# Mutations in a minibinder against a bacterial LEA-2 domain protein

Target, a bacterial late embryogenesis abundant protein with an LEA-2 subgroup domain: MFKRTSLLPILFLIAFTSVASAQFKGLEKQLKAKAAAELNKAVKSQVKPLTLDYKVIKYHYNPLRSPNKLSVDIEFTGHNPNKIGISLNRIEFDLSINRKHASKFYNEKKIKIPKEGDFVFKEKADLKLTVMGKAIFDAIMKRKAKYQIDGTYYIDTKFGTFPLKAKLAEKEM

Starting minibinder, 66 residues: DEEPSPEERLRDFTREFIEAAADGSPEIQAFAAEAIAAVVGFYFPDLRSVTVRFPGGRVFRFRFED

A model of the two together, with the target as the first chain:
């Protein structure tokens, strides 16, 4: 003859611990949302835009392997005017050439930028010749293309990621 | 009419978080304190550190890097 063990005490313990865990996560979620909202306001009001400059340093065109693809290597130089260091999670770029949208490209490497410091990074933009057209391709090869780059960079914090916009000056190169 | 100063906004935010976590576990108090320190760092970039005290006596310290 064996005694049955009641499952009610076990189920009560599981339910009790689940409720306590849910209550803790509920308060943490509320605080995180309020912190993110206040950080967004602080970032927008207190963080000065990064100053960015760029130049095209190389062109890559191999018509035998990739006749529709022209790649440009772009070097970015920048300065952080803020008295705080900035960790960037992601940078998104929109490239226009002769005022026509040419490419969208990304840097997904984390970049730590020191307070009041300078930084340098390089990106490759891939351009499809069937999208750009011959006139723009010829302008690029003659170094008479007008480049314009719009950037969005994301400041990463424990409480959220916050976008900032930048528009770089148009340059003929 | 007048927009609150950064000090006023920070005071209100800090009070809200301290009150919300005042009777909380050490883990919730640490989370609230870390949020306060993060906001302080953006509003006052020249500070080297911040200390957060809860009514029960628990204290958290955060240092900002140069």

The site ran along a helical stretch of the target, from F24 to Q46, where hydrophobic L27, L31, A35, L39 and V43 lay among charged residues such as K34 and E38. Target loops added K83, I84, K158 and F159. The binder met this surface with two helices and the loop after the second.

All structures and outcomes were computed, with binding predicted from a model's assessment of the interface and never measured. Each candidate was built on and compared with the template, the best design up to that point.

## 1. A20F

Binder A20, in helix 1, lay just within reach of target L27 and L31. With phenylalanine there, the candidate ranked far lower. The model could not place it reliably, perhaps because a rigid aromatic ring did not fit beside those leucines.

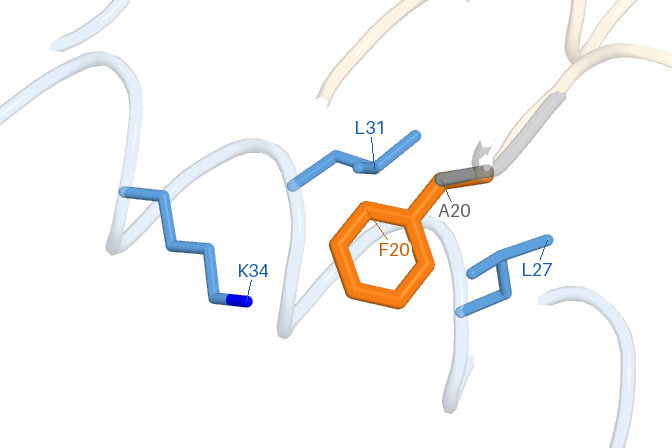
A20F laid onto the template's pose near target L27, L31 and K34, with the old side chain gray, the new one orange and target residues blue. These views use one predicted model apiece and draw its polar contacts as dashes; the text counts only contacts that most of the models share.

## 2. P6S, I28F and F31K

In helix 1, binder P6 grazed target Q46. In helix 2, I28 rested against target F24 and L27, and F31 against target E28, L31, K32 and F159. The predicted loss was large, and no dependable pose emerged. Placing a lysine charge among hydrophobic neighbours was one plausible cause, though it was not isolated.

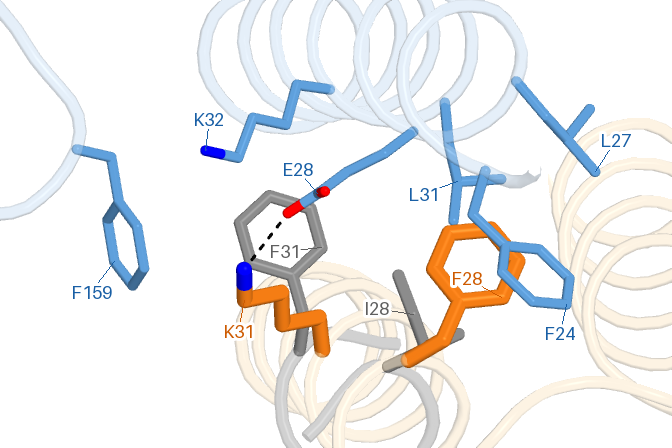
F31K and I28F with target F24, L27, E28, L31, K32 and F159.

## 3. Y43H and D46F

Binder Y43, in helix 2, hydrogen-bonded to target E38 and touched A42 and Q46, while the binder's loop residue D46 formed a salt bridge with target K83. Together, the mutations were predicted to diminish binding sharply. The pose became uncertain. Phenylalanine cannot form a salt bridge, and histidine may have been too short to reach the glutamate.

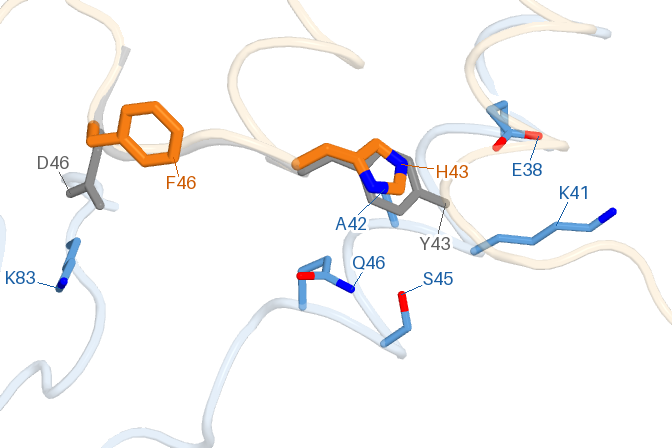
Y43H and D46F laid onto the template's pose, with target E38, A42, Q46 and K83.

## 4. A20Q and F31L

Binder A20 had marginal contact with target L27 and L31, and the F31 ring lay against target E28, L31, K32 and F159. This candidate ranked higher and became the template.

The pose shifted, and binder I28 lost its packing with target F24. Binder Q20 brushed target L27, Q30 and L31, while the new leucine kept target E28, K32 and F159. A smaller, still hydrophobic side chain may have let helix 2 settle better, but either mutation could have produced the gain.

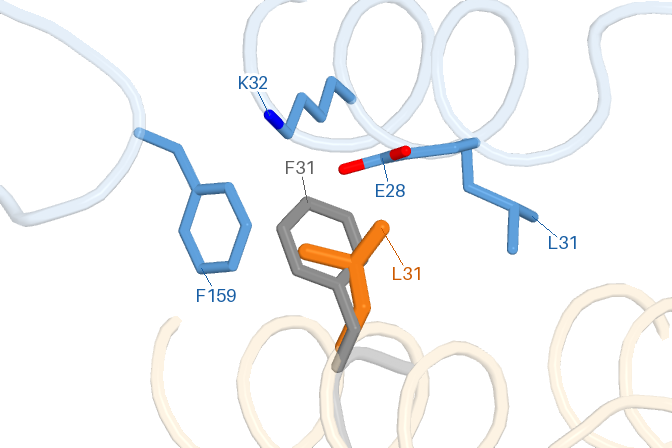
F31L with target E28, L31, K32 and F159.

## 5. F17L, A38F and Y43R

Binder F17, in helix 1, covered target L31, K34 and A35. In helix 2, A38 met target L39 and F159, and Y43 met target A42 and Q46. The predicted effect was strongly negative, with no convincing placement. Crowding by a ring where alanine had already reached the target was one possible reason.

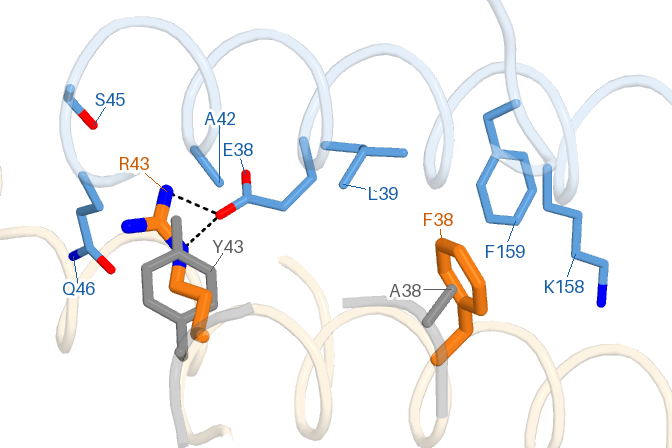
Y43R and A38F with target E38, L39, A42, Q46 and F159.

## 6. L31Y and F42L

Binder L31 contacted target E28, K32 and F159. Further along helix 2, F42 sat among target L39, A42, V43, V47, I84 and T157. A large predicted loss followed, and the binding mode was unresolved. Leucine may have underfilled that hydrophobic patch, or the tyrosine hydroxyl may have been hard to accommodate.

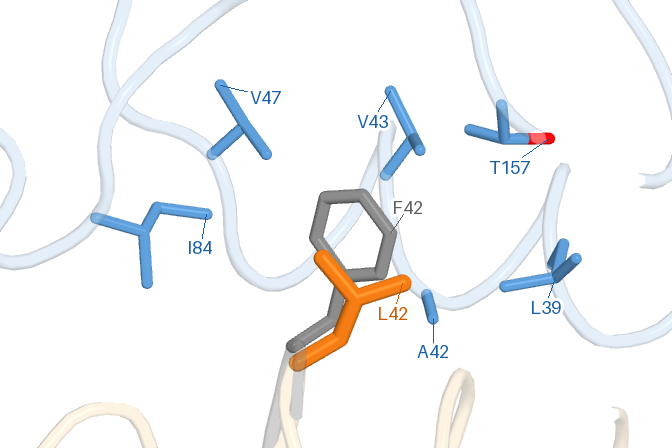
F42L laid onto the template's pose, with target L39, A42, V43, V47, I84 and T157.

## 7. I28V, E34A and A35K

In helix 2, binder I28 touched target L27 and E28. Binder E34 and A35 both met target F159, and E34 also formed a salt bridge with target K158. The candidate ranked far lower and lacked a trustworthy pose. Removing an acid and adding a lysine near that target lysine could have turned attraction into repulsion.

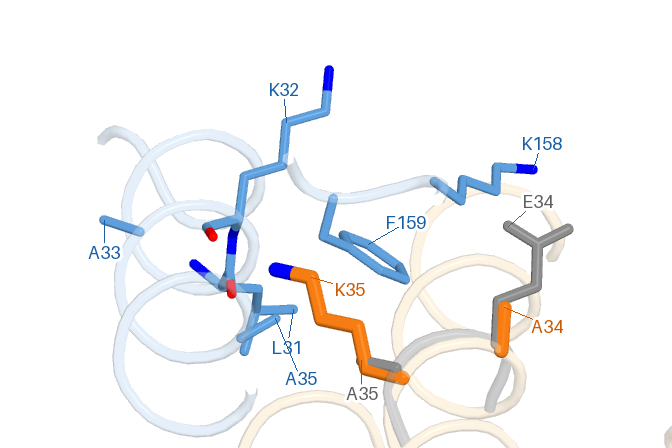
E34A and A35K laid onto the template's pose, with target L31, K32, K158 and F159.

## 8. R9E and F17N

Binder R9, in helix 1, paired with target E38 and lay against K41, while binder F17 covered target L31, K34 and A35. These mutations were predicted to diminish binding greatly. No reliable complex was obtained. Setting an acid opposite target E38 and putting a polar amide on a hydrophobic surface were both plausible costs.

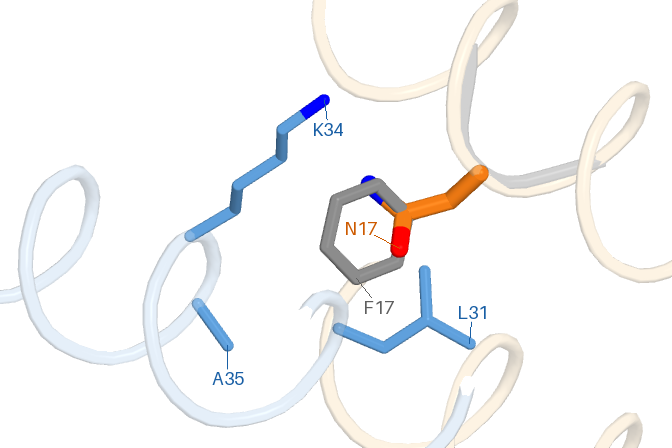
F17N laid onto the template's pose, with target L31, K34 and A35.

## 9. E16Q, F42N and Y43F

Binder E16, in helix 1, formed a salt bridge with target K34. Binder F42 filled the patch around target V43, and Y43 touched target A42 and Q46. The result was a large predicted loss, with the binder's position left in doubt. Asparagine probably suited the patch poorly, although the missing charge or hydroxyl could also have mattered.

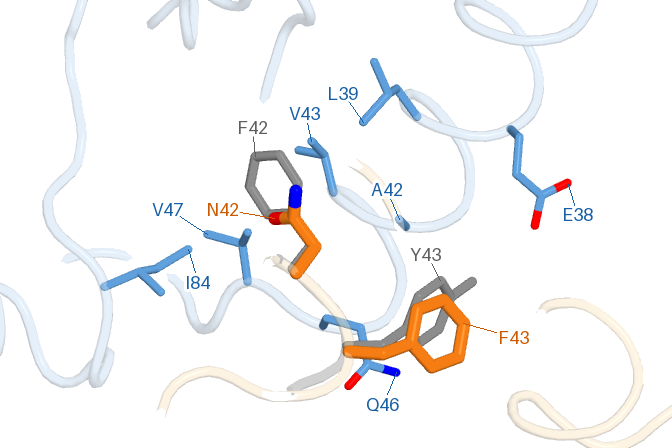
F42N and Y43F laid onto the template's pose, with target E38, L39, A42, V43, Q46 and I84.

## 10. F17Y and F42Y

Each mutation added a hydroxyl to a binder ring, with F17 facing target L31, K34 and A35, and F42 facing the patch around target V43. The candidate ranked far lower and could not be positioned with confidence. One or both sites may have buried the hydroxyl without offering a hydrogen-bond partner.

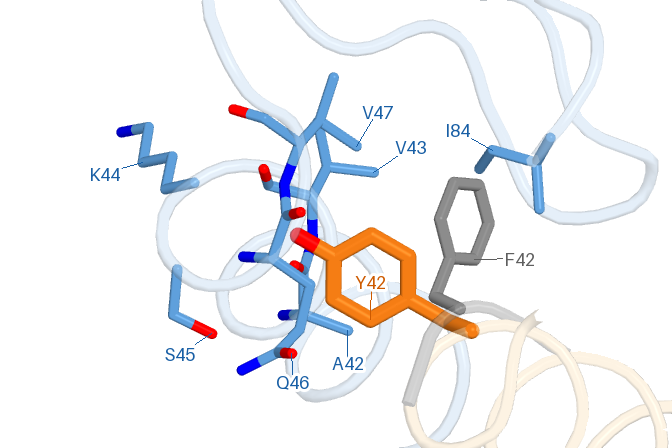
F42Y laid onto the template's pose, with target A42, V43, V47 and I84.

## 11. G41Q

Binder G41, in helix 2, only grazed target I84. Glutamine was predicted to boost binding and was carried forward.

Its own contact with target I84 remained faint, but binder Y43 regained its hydrogen bond to target E38 and also rested against it. Glutamine favors helices more than glycine does, so it may have acted indirectly by steadying this end of helix 2.

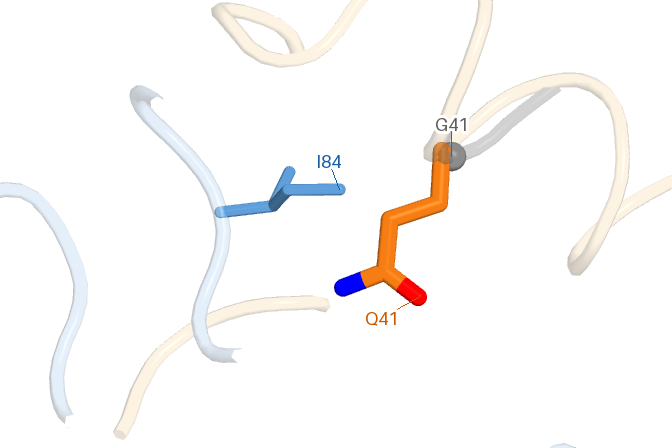
G41Q with target I84.

## 12. E7A and A38T

Binder E7, in helix 1, had no persistent target contact, whereas A38 touched target L39 and F159. The predicted effect was strongly negative. No credible pose remained, and the contacts did not explain the loss or show which mutation caused it.

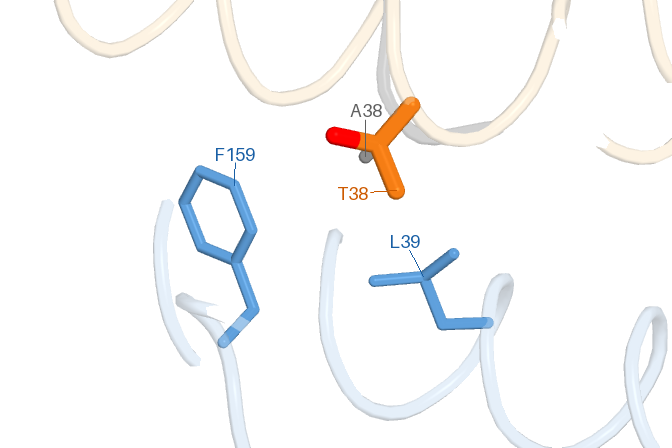
A38T laid onto the template's pose, with target L39 and F159.

## 13. F17M, A38T and F44M

Binder F17 lay on target L31, K34 and A35, and A38 on target L39 and F159. The binder's loop residue F44 made no lasting contact. This combination gave a predicted gain, and all three mutations entered the template.

M17 retained only target L31, T38 kept alanine's partners, and M44 stayed off the interface. Binder Q20 now leaned on target K34, possibly using room left by the ring. No mutation could be credited alone, and the presence of A38T in candidate 12 as well showed that its companions mattered.

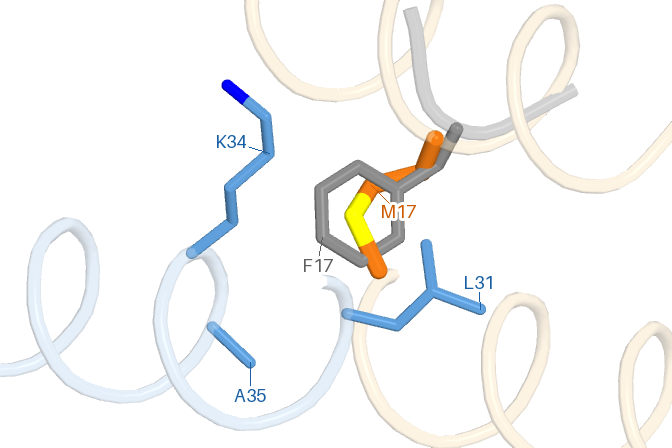
F17M with target L31, K34 and A35.

## 14. Y43K

Binder Y43 hydrogen-bonded to target E38 and lay across E38, A42 and Q46. The lysine variant ranked lower. It formed a salt bridge with target E38 and kept A42, but lost Q46. The new charge pair apparently failed to repay the loss of the ring's broader packing.

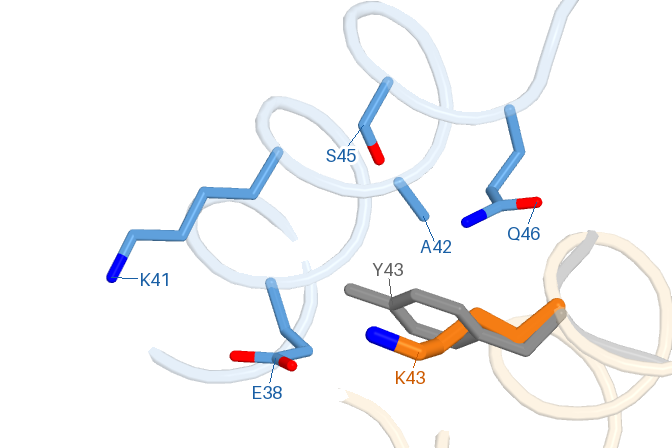
Y43K with target E38, K41, A42, S45 and Q46.

## 15. L10F and T14S

Neither L10 nor T14, in binder helix 1, consistently touched the target. The ranking was essentially unchanged, and the template was kept. The new residues also stayed clear of the target. Binder R9 lost its contacts with target E38 and K41, suggesting that its salt bridge was dispensable here.

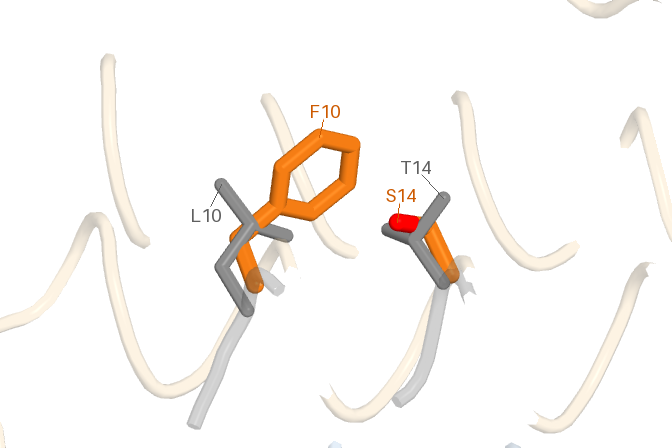
L10F and T14S, with no target residue close enough to be drawn.

## 16. E3D, I28G and F64Y

Binder I28 contacted target L27, E28 and L31, while binder E3, in a loop, and F64, in strand 2, had no stable target partners. The predicted effect was neutral, so none of the mutations was retained. G28 only skimmed target L31, but binder A32 now settled against that leucine, perhaps compensating.

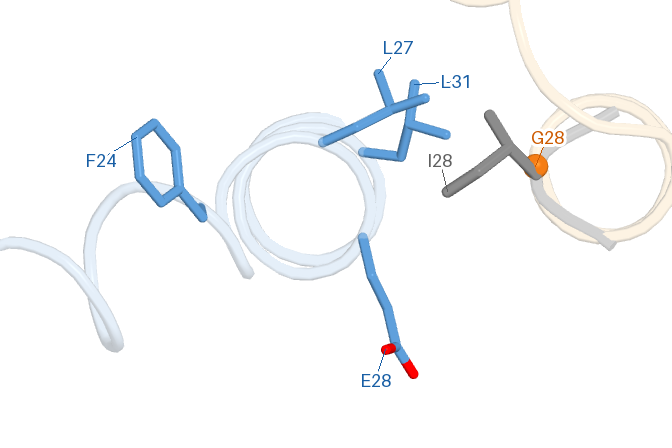
I28G with target F24, L27, E28 and L31.

## 17. E7A, I28G and F64Y

Of these binder residues, only I28 steadily engaged the target, at L27, E28 and L31. The candidate ranked about level with the template, which stayed in place. G28 brushed target F24, L27 and L31, while binder E27 gained contact with target F24 and binder A32 with target L31. Neighbours again seemed to cover for isoleucine, and E7A was tolerated in this setting.

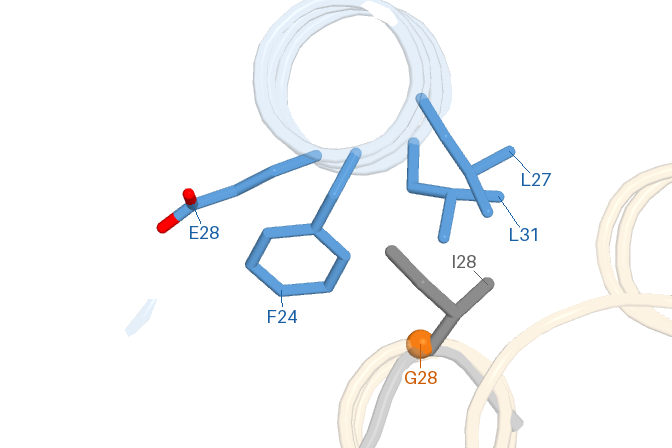
I28G beside target F24, L27, E28 and L31.

## 18. F42M

Binder F42 was nestled among target L39, V43, V47, I84 and T157. This single mutation brought a large predicted loss. Methionine touched target A42, V43 and F159, giving up L39, V47, I84 and T157. Hydrophobicity alone thus appeared insufficient, and the patch probably needed the breadth and rigidity of the ring.

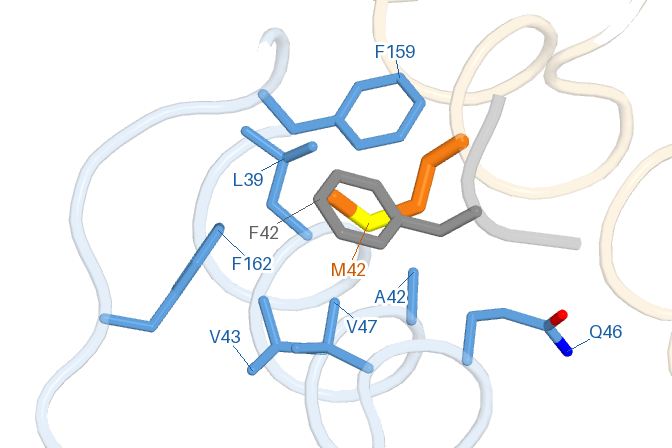
F42M with target L39, A42, V43, V47 and F159.

## 19. I28G, G56N and F64Y

Binder I28 lay against target L27, E28 and L31, whereas the binder's loop residue G56 and strand residue F64 made no regular contact. Predicted binding scarcely changed, and the template stood. G28 lightly touched target F24, L27 and L31. Binder E27 and A32 again picked up target F24 and L31, respectively, which may have offset the missing side chain.

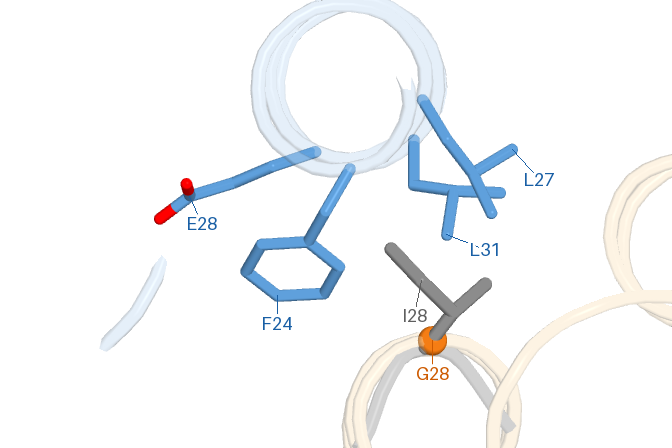
I28G near target F24, L27, E28 and L31.

## The final design and what the predictions favored

The best design was candidate 13, carrying F17M, A20Q, F31L, A38T, G41Q and F44M. It ranked far higher than the start, and its interface was predicted with confidence.

Final sequence: DEEPSPEERLRDFTREMIEQAADGSPEIQALAAEAIATVVQFYMPDLRSVTVRFPGGRVFRFRFED

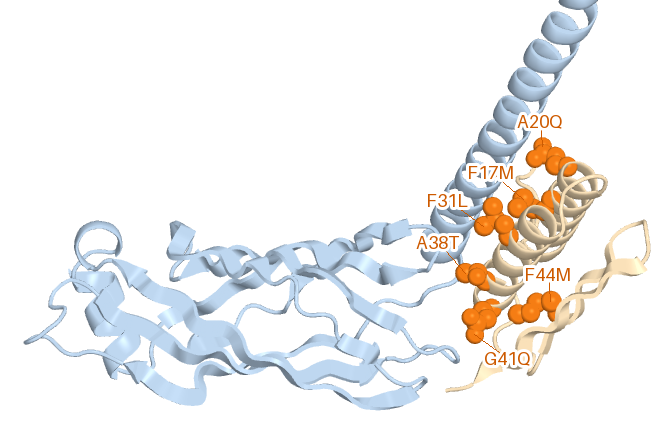
The whole final complex, with the target pale blue, the binder pale orange and side chains that differ from the start as orange spheres.

The clearest preferences lay at the end of binder helix 2. The predictions favored phenylalanine at 42 for the patch around target L39, V43, V47 and I84, tyrosine over lysine at 43 for packing and a hydrogen bond to target E38, and glutamine over glycine at 41.

Elsewhere, they favored uncharged side chains of small or moderate size, with binder M17 and L31 against target L31, and binder L31, A35 and T38 around target F159. Binder R9, E16, E34 and D46 complemented target E38, K34, K158 and K83, respectively. These positions were mutated only in combinations, so their individual worth remained uncertain. Binder position 28 tolerated glycine in the final background.

The predictions argued against phenylalanine at binder position 20 and against replacing the ring at 42. Less conclusively, they also disfavored lysine at 31 or 35, a bulky ring at 38, and asparagine or tyrosine at 17.